Engineer: The target is a HAD family hydrolase from Elemovirus: MVENNNITVSFDFDATLSLPSVQEYAKELIEGGYNVIVTTTRHSKYLNQDLIKVTDKLGIKKVIYTNGDKKQHYMEGVDIHLDNDETELREISRSTYTEVINVTDNQWKATAQNLLQ

The starting binder is a nanobody: EVQLVESGGGLVQPGGSLTLSCAASGFTVSLYRMAWYRQAPGKKRELVAYIGILGQIVYMDSVKGRFTISRDNAKNSVYLQMNSLRAEDTAVYYCAKLPRFGRVDPDDEKIYWGQGTLVTVSS

Where does it sit?

Analyst: Numbering each chain sequentially, its CDR2 lies along target S93 to E99, while CDR3 reaches target I7, D79, I80 and the helix carrying L115. Binder L47, Y50, V58 and V104 surround target Y97. All structures and binding effects here are computed, not measured.

Engineer: Binder Q56 touches target S93 and hydrogen-bonds to E99 and the backbone of Y97 and T98. What does Q56->N do?

Analyst: Predicted affinity is higher, and this variant becomes the reference, the design that mutations build on. N56 keeps S93 and bonds to the target backbone at T96 and T98, while binder V58 gains T96. The shorter amide may fit this loop better.

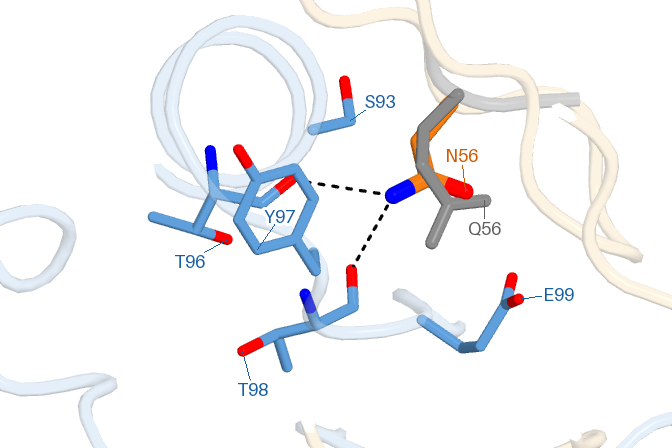
Q56->N, with the old side chain gray, the new one orange, and target S93 and T96 to E99 blue. These views use one predicted model apiece and draw its polar contacts as dashes; the text counts only contacts that most of the models share.

Engineer: What about L54->K, R100->W, F101->S and G102->Y together? On the target, L54 meets E99, T111 and L115; R100 bonds to the L115 backbone; F101 nestles among I7, D79, I80, L115 and L116; and G102's backbone bonds to D79.

Analyst: Predicted affinity is far lower, and no reliable pose emerges. Losing two hydrophobic side chains could contribute, but the four effects cannot be separated.

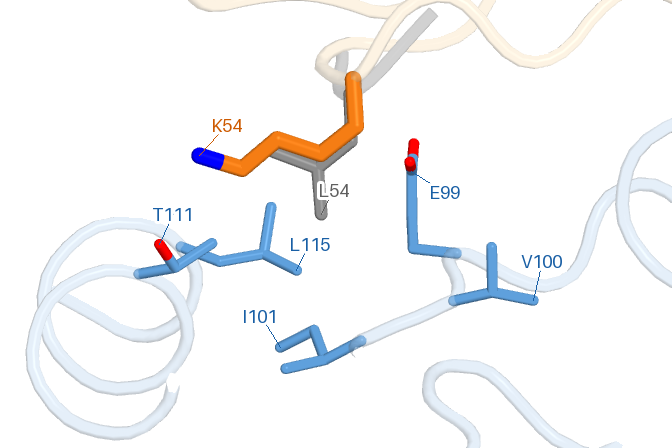
L54->K laid onto the reference pose, near target E99, T111 and L115.

Engineer: And R100->Y alone, replacing the arginine that bonds to target L115?

Analyst: It gives much lower predicted affinity, with the binder's placement uncertain. Arginine may suit the exposed carbonyls at a helix end better than a rigid, neutral ring does.

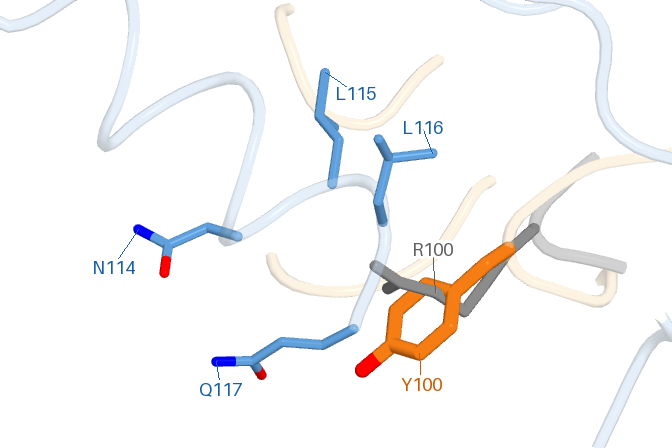
R100->Y beside target N114 to Q117.

Engineer: How does R100->L fare at that same contact?

Analyst: Predicted affinity is again far lower. Leucine only grazes target L115, although binder N56 gains a bond to the target Y97 backbone. A leucine side chain cannot donate arginine's hydrogen bond, which probably matters.

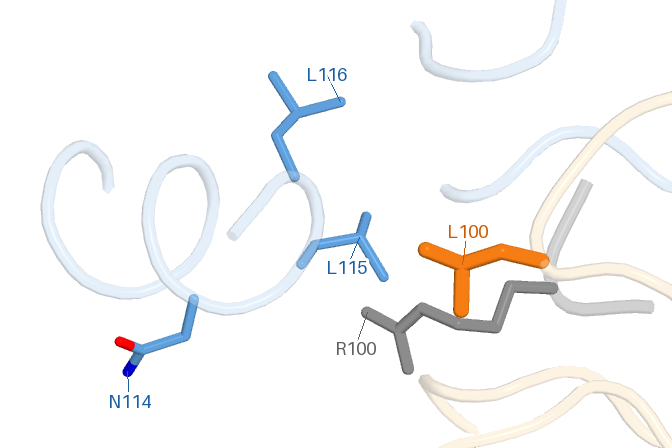
R100->L beside target N114, L115 and L116.

Engineer: Take Y50->I, V58->Q, F101->H and G102->H. Y50 rests on target Y97, V58 on T96 and Y97, and the CDR3 pair occupies the patch around target D79.

Analyst: This variant has far lower predicted affinity, and the pose changes. I50 and Q58 keep those partners, but H101 now meets target T8 and H102 brushes target K62. CDR3 seems to lose its anchor, though no single mutation can be blamed.

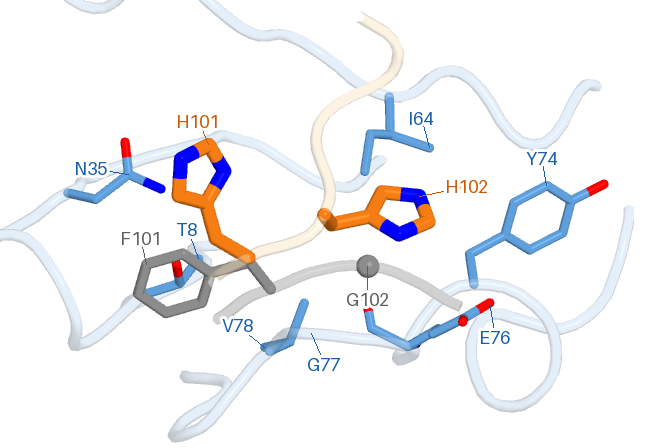
F101->H and G102->H, with the old binder laid onto the new pose, near target T8, Y74 and E76.

Engineer: Another set is Y50->V, I53->V, I57->Q and R100->I. Besides the Y50 and R100 contacts, binder I53 touches target L115 and bonds through its backbone to E99, and binder I57 shares a backbone hydrogen bond with target S93.

Analyst: Predicted affinity comes out much lower, without a dependable pose. Losing R100 may be enough, given the single mutations there.

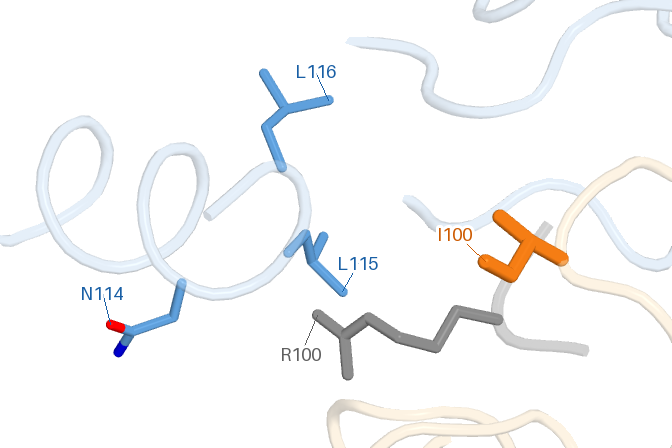
R100->I near target N114, L115 and L116.

Engineer: What if only the ring against target Y97 changes, with Y50->M?

Analyst: Predicted affinity is far lower. Methionine still reaches Y97, but binder V58 loses it, and a new salt bridge from binder R103 to target E76 does not compensate. The ring may organize the packing around Y97.

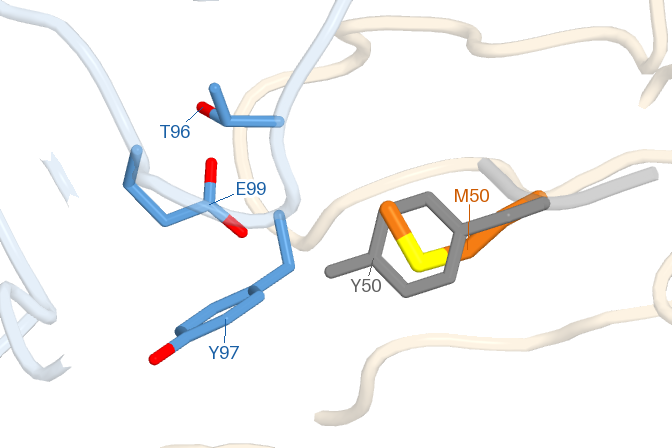
Y50->M with target T96, Y97 and E99.

Engineer: Consider I53->T, L54->M, I57->P and F101->N. The first two original residues bond to target E99, the third to S93, and the fourth fills the patch around I80.

Analyst: Together they leave predicted affinity far lower and the pose unresolved. Proline has no backbone NH, and threonine and asparagine reduce hydrophobic surface, so several causes are plausible.

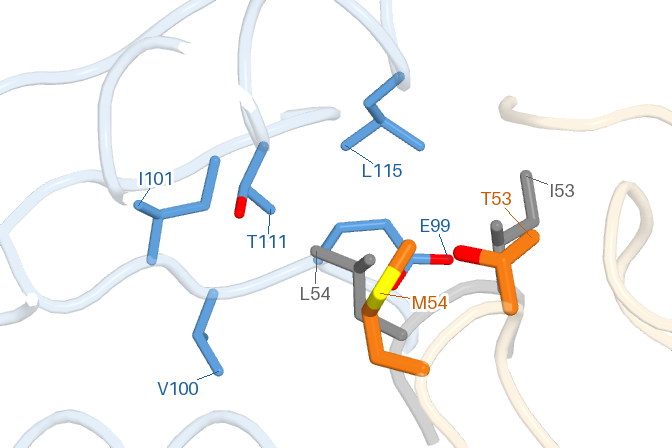
L54->M and I53->T laid onto the reference pose, near target E99, T111 and L115.

Engineer: What does Y50->L do at the contact with target Y97?

Analyst: Much lower predicted affinity results. Leucine touches Y97, but binder N56 loses its bond to the target T96 backbone. As with methionine, hydrophobic contact alone appears insufficient.

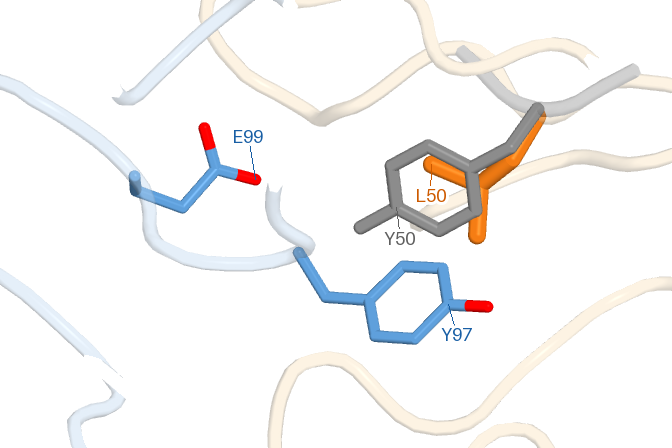
Y50->L with target Y97 and E99.

Engineer: How about G52->Y, L54->N, F101->L and G102->H? G52 just skims target E99, L54 lies against E99, T111 and L115, and F101 and G102 hold the D79 patch.

Analyst: Predicted affinity is far lower, with no trustworthy pose. Large rings may not fit where the glycines sit, but this variant does not isolate that effect.

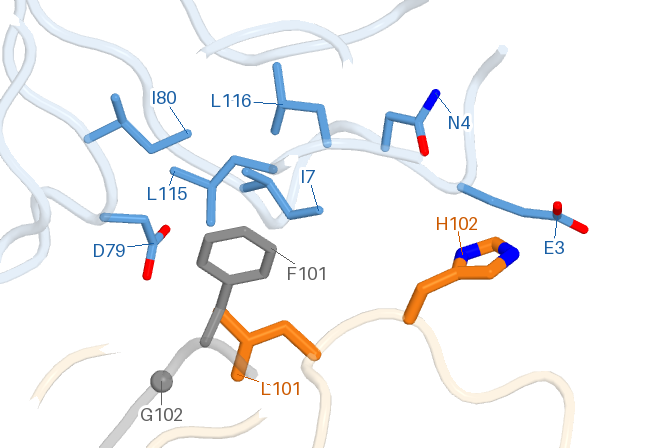
F101->L and G102->H laid onto the reference pose, near target I7, D79, I80 and L116.

Engineer: And Y50->D, exchanging the ring on target Y97 for a carboxylate?

Analyst: That makes predicted affinity far lower, and the binder has no settled placement. Aspartate, like methionine and leucine, presumably cannot replace tyrosine's broad face.

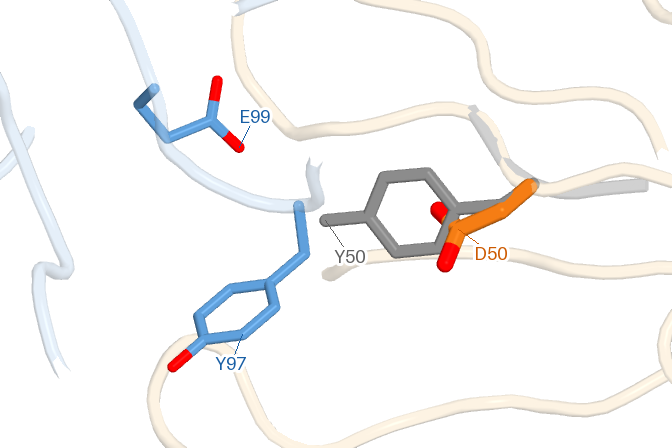
Y50->D near target Y97 and E99.

Engineer: Binder V58 touches target T96 and Y97. What happens with V58->L?

Analyst: Predicted affinity is higher, so L58 joins N56 in the reference. Leucine keeps both contacts and adds target R94 and S95, probably because its extra length reaches the neighboring helix.

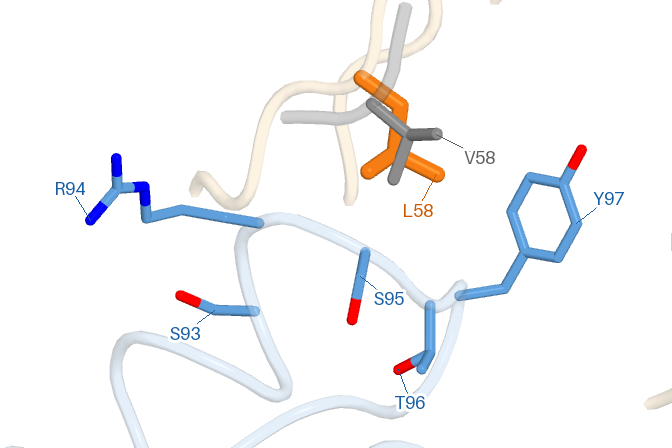
V58->L against target S93 to Y97.

Engineer: Now G52->S, I53->T, L54->I and V104->W. The first three sit by target E99, with L54 also touching I101, T111 and L115, while V104 leans on target Y97.

Analyst: Predicted affinity is much lower, and no convincing pose appears. Altered branching in CDR2 or tryptophan's bulk might interfere, but the cause remains open.

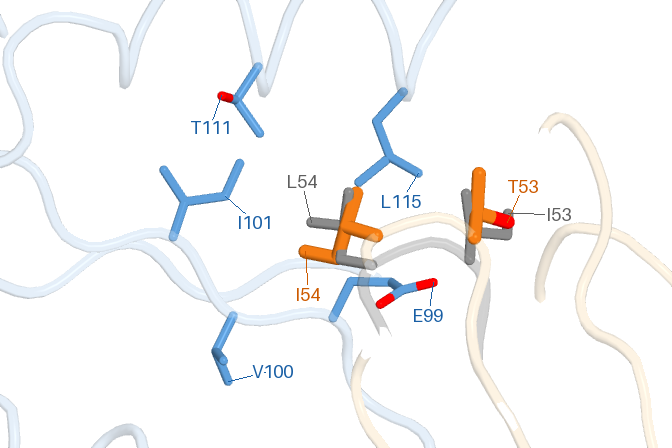
L54->I and I53->T near target E99, I101, T111 and L115.

Engineer: What of N56->H, D105->S, K110->R and I111->V? N56 touches target S93 and bonds to the T96 backbone; the other three have no lasting target contact.

Analyst: This variant has higher predicted affinity, and all four mutations enter the reference. H56 keeps those contacts and adds target Y97 and E99, although binder L54 loses I101. The other three still make no stable contact. Histidine's ring is a plausible contributor, but indirect effects from CDR3 cannot be excluded.

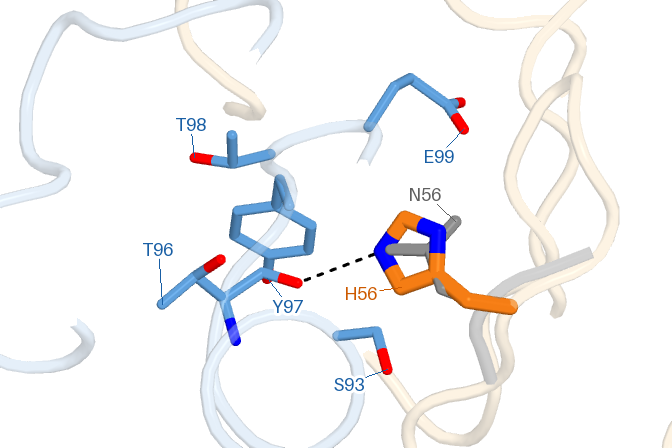
N56->H among target S93, T96, Y97 and E99.

Engineer: With H56 against target S93, T96, Y97 and E99, what does H56->R do?

Analyst: Predicted affinity is far lower. Arginine bonds to the target backbone at S93, T96, Y97 and T98 but gives up E99. Binder L54 loses its backbone bond to E99, and L58 loses S95 and T96. The long side chain may push its neighbors out of place.

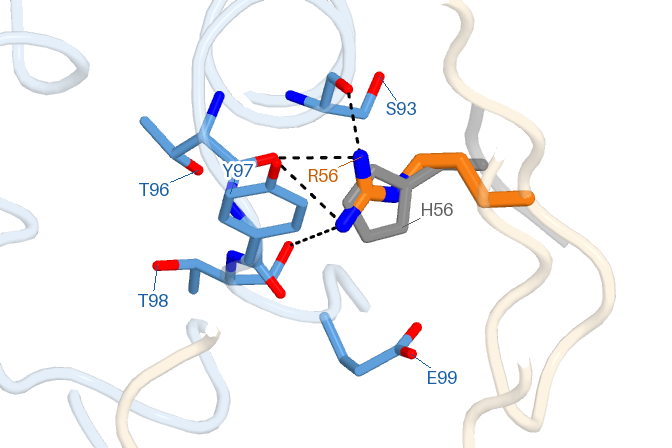
H56->R among target S93 and T96 to E99.

Engineer: And H56->K, starting from those same histidine contacts?

Analyst: Predicted affinity is lower, so the reference stands. Lysine bonds to the target backbone at S93, T96 and T98, yet also gives up E99, while binder L54 loses its E99 bond and L58 loses T96. Again, added hydrogen bonds seem not to repay the disturbance.

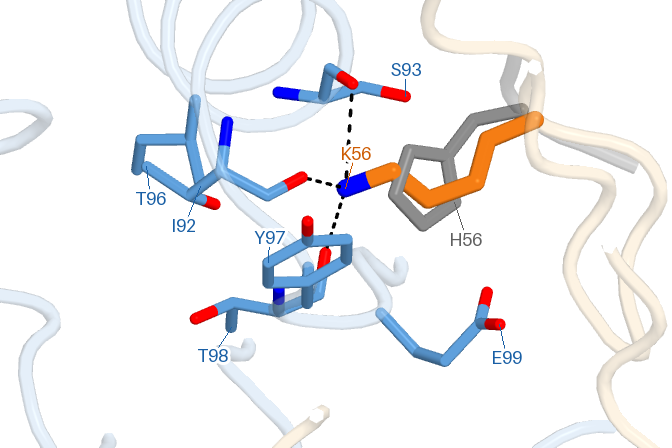
H56->K among target I92, S93 and T96 to E99.

Engineer: Which design comes out best overall?

Analyst: The one carrying Q56->H, V58->L, D105->S, K110->R and I111->V relative to the start. Its predicted affinity is far higher than the start's, and its interface is modelled with confidence: EVQLVESGGGLVQPGGSLTLSCAASGFTVSLYRMAWYRQAPGKKRELVAYIGILGHILYMDSVKGRFTISRDNAKNSVYLQMNSLRAEDTAVYYCAKLPRFGRVSPDDERVYWGQGTLVTVSS

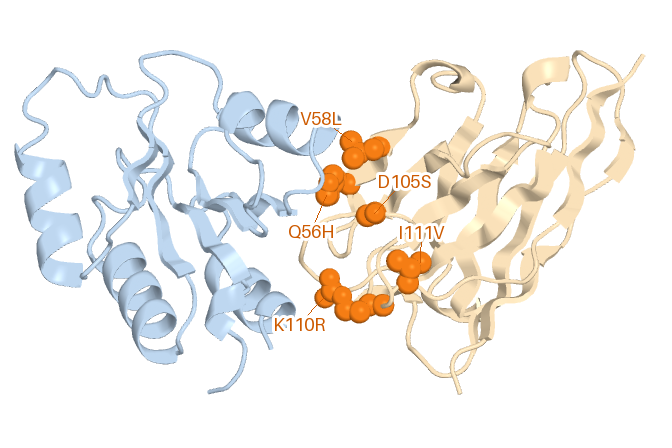
The final complex, with the target pale blue, the binder pale orange, and side chains that differ from the start as orange spheres.

Engineer: What does this target want from a binder?

Analyst: The predictions favor enclosing target Y97 with binder L47, Y50, L58 and V104. Tyrosine at 50 is strongly preferred to methionine, leucine or aspartate, and leucine at 58 reaches further than valine. At 56 they favor a compact polar side chain, asparagine or histidine, bonding to the target T96 backbone, over long, positive lysine or arginine.

They also favor R100 for its bond to the target L115 backbone, rather than tyrosine or leucine. Hydrophobic I53 and L54 beside target E99 and L115, F101 in the patch around target I80, and glycines at 52 and 102 look worth keeping, though that evidence comes only from combined mutations. Changing several of these interface residues at once is consistently disfavored.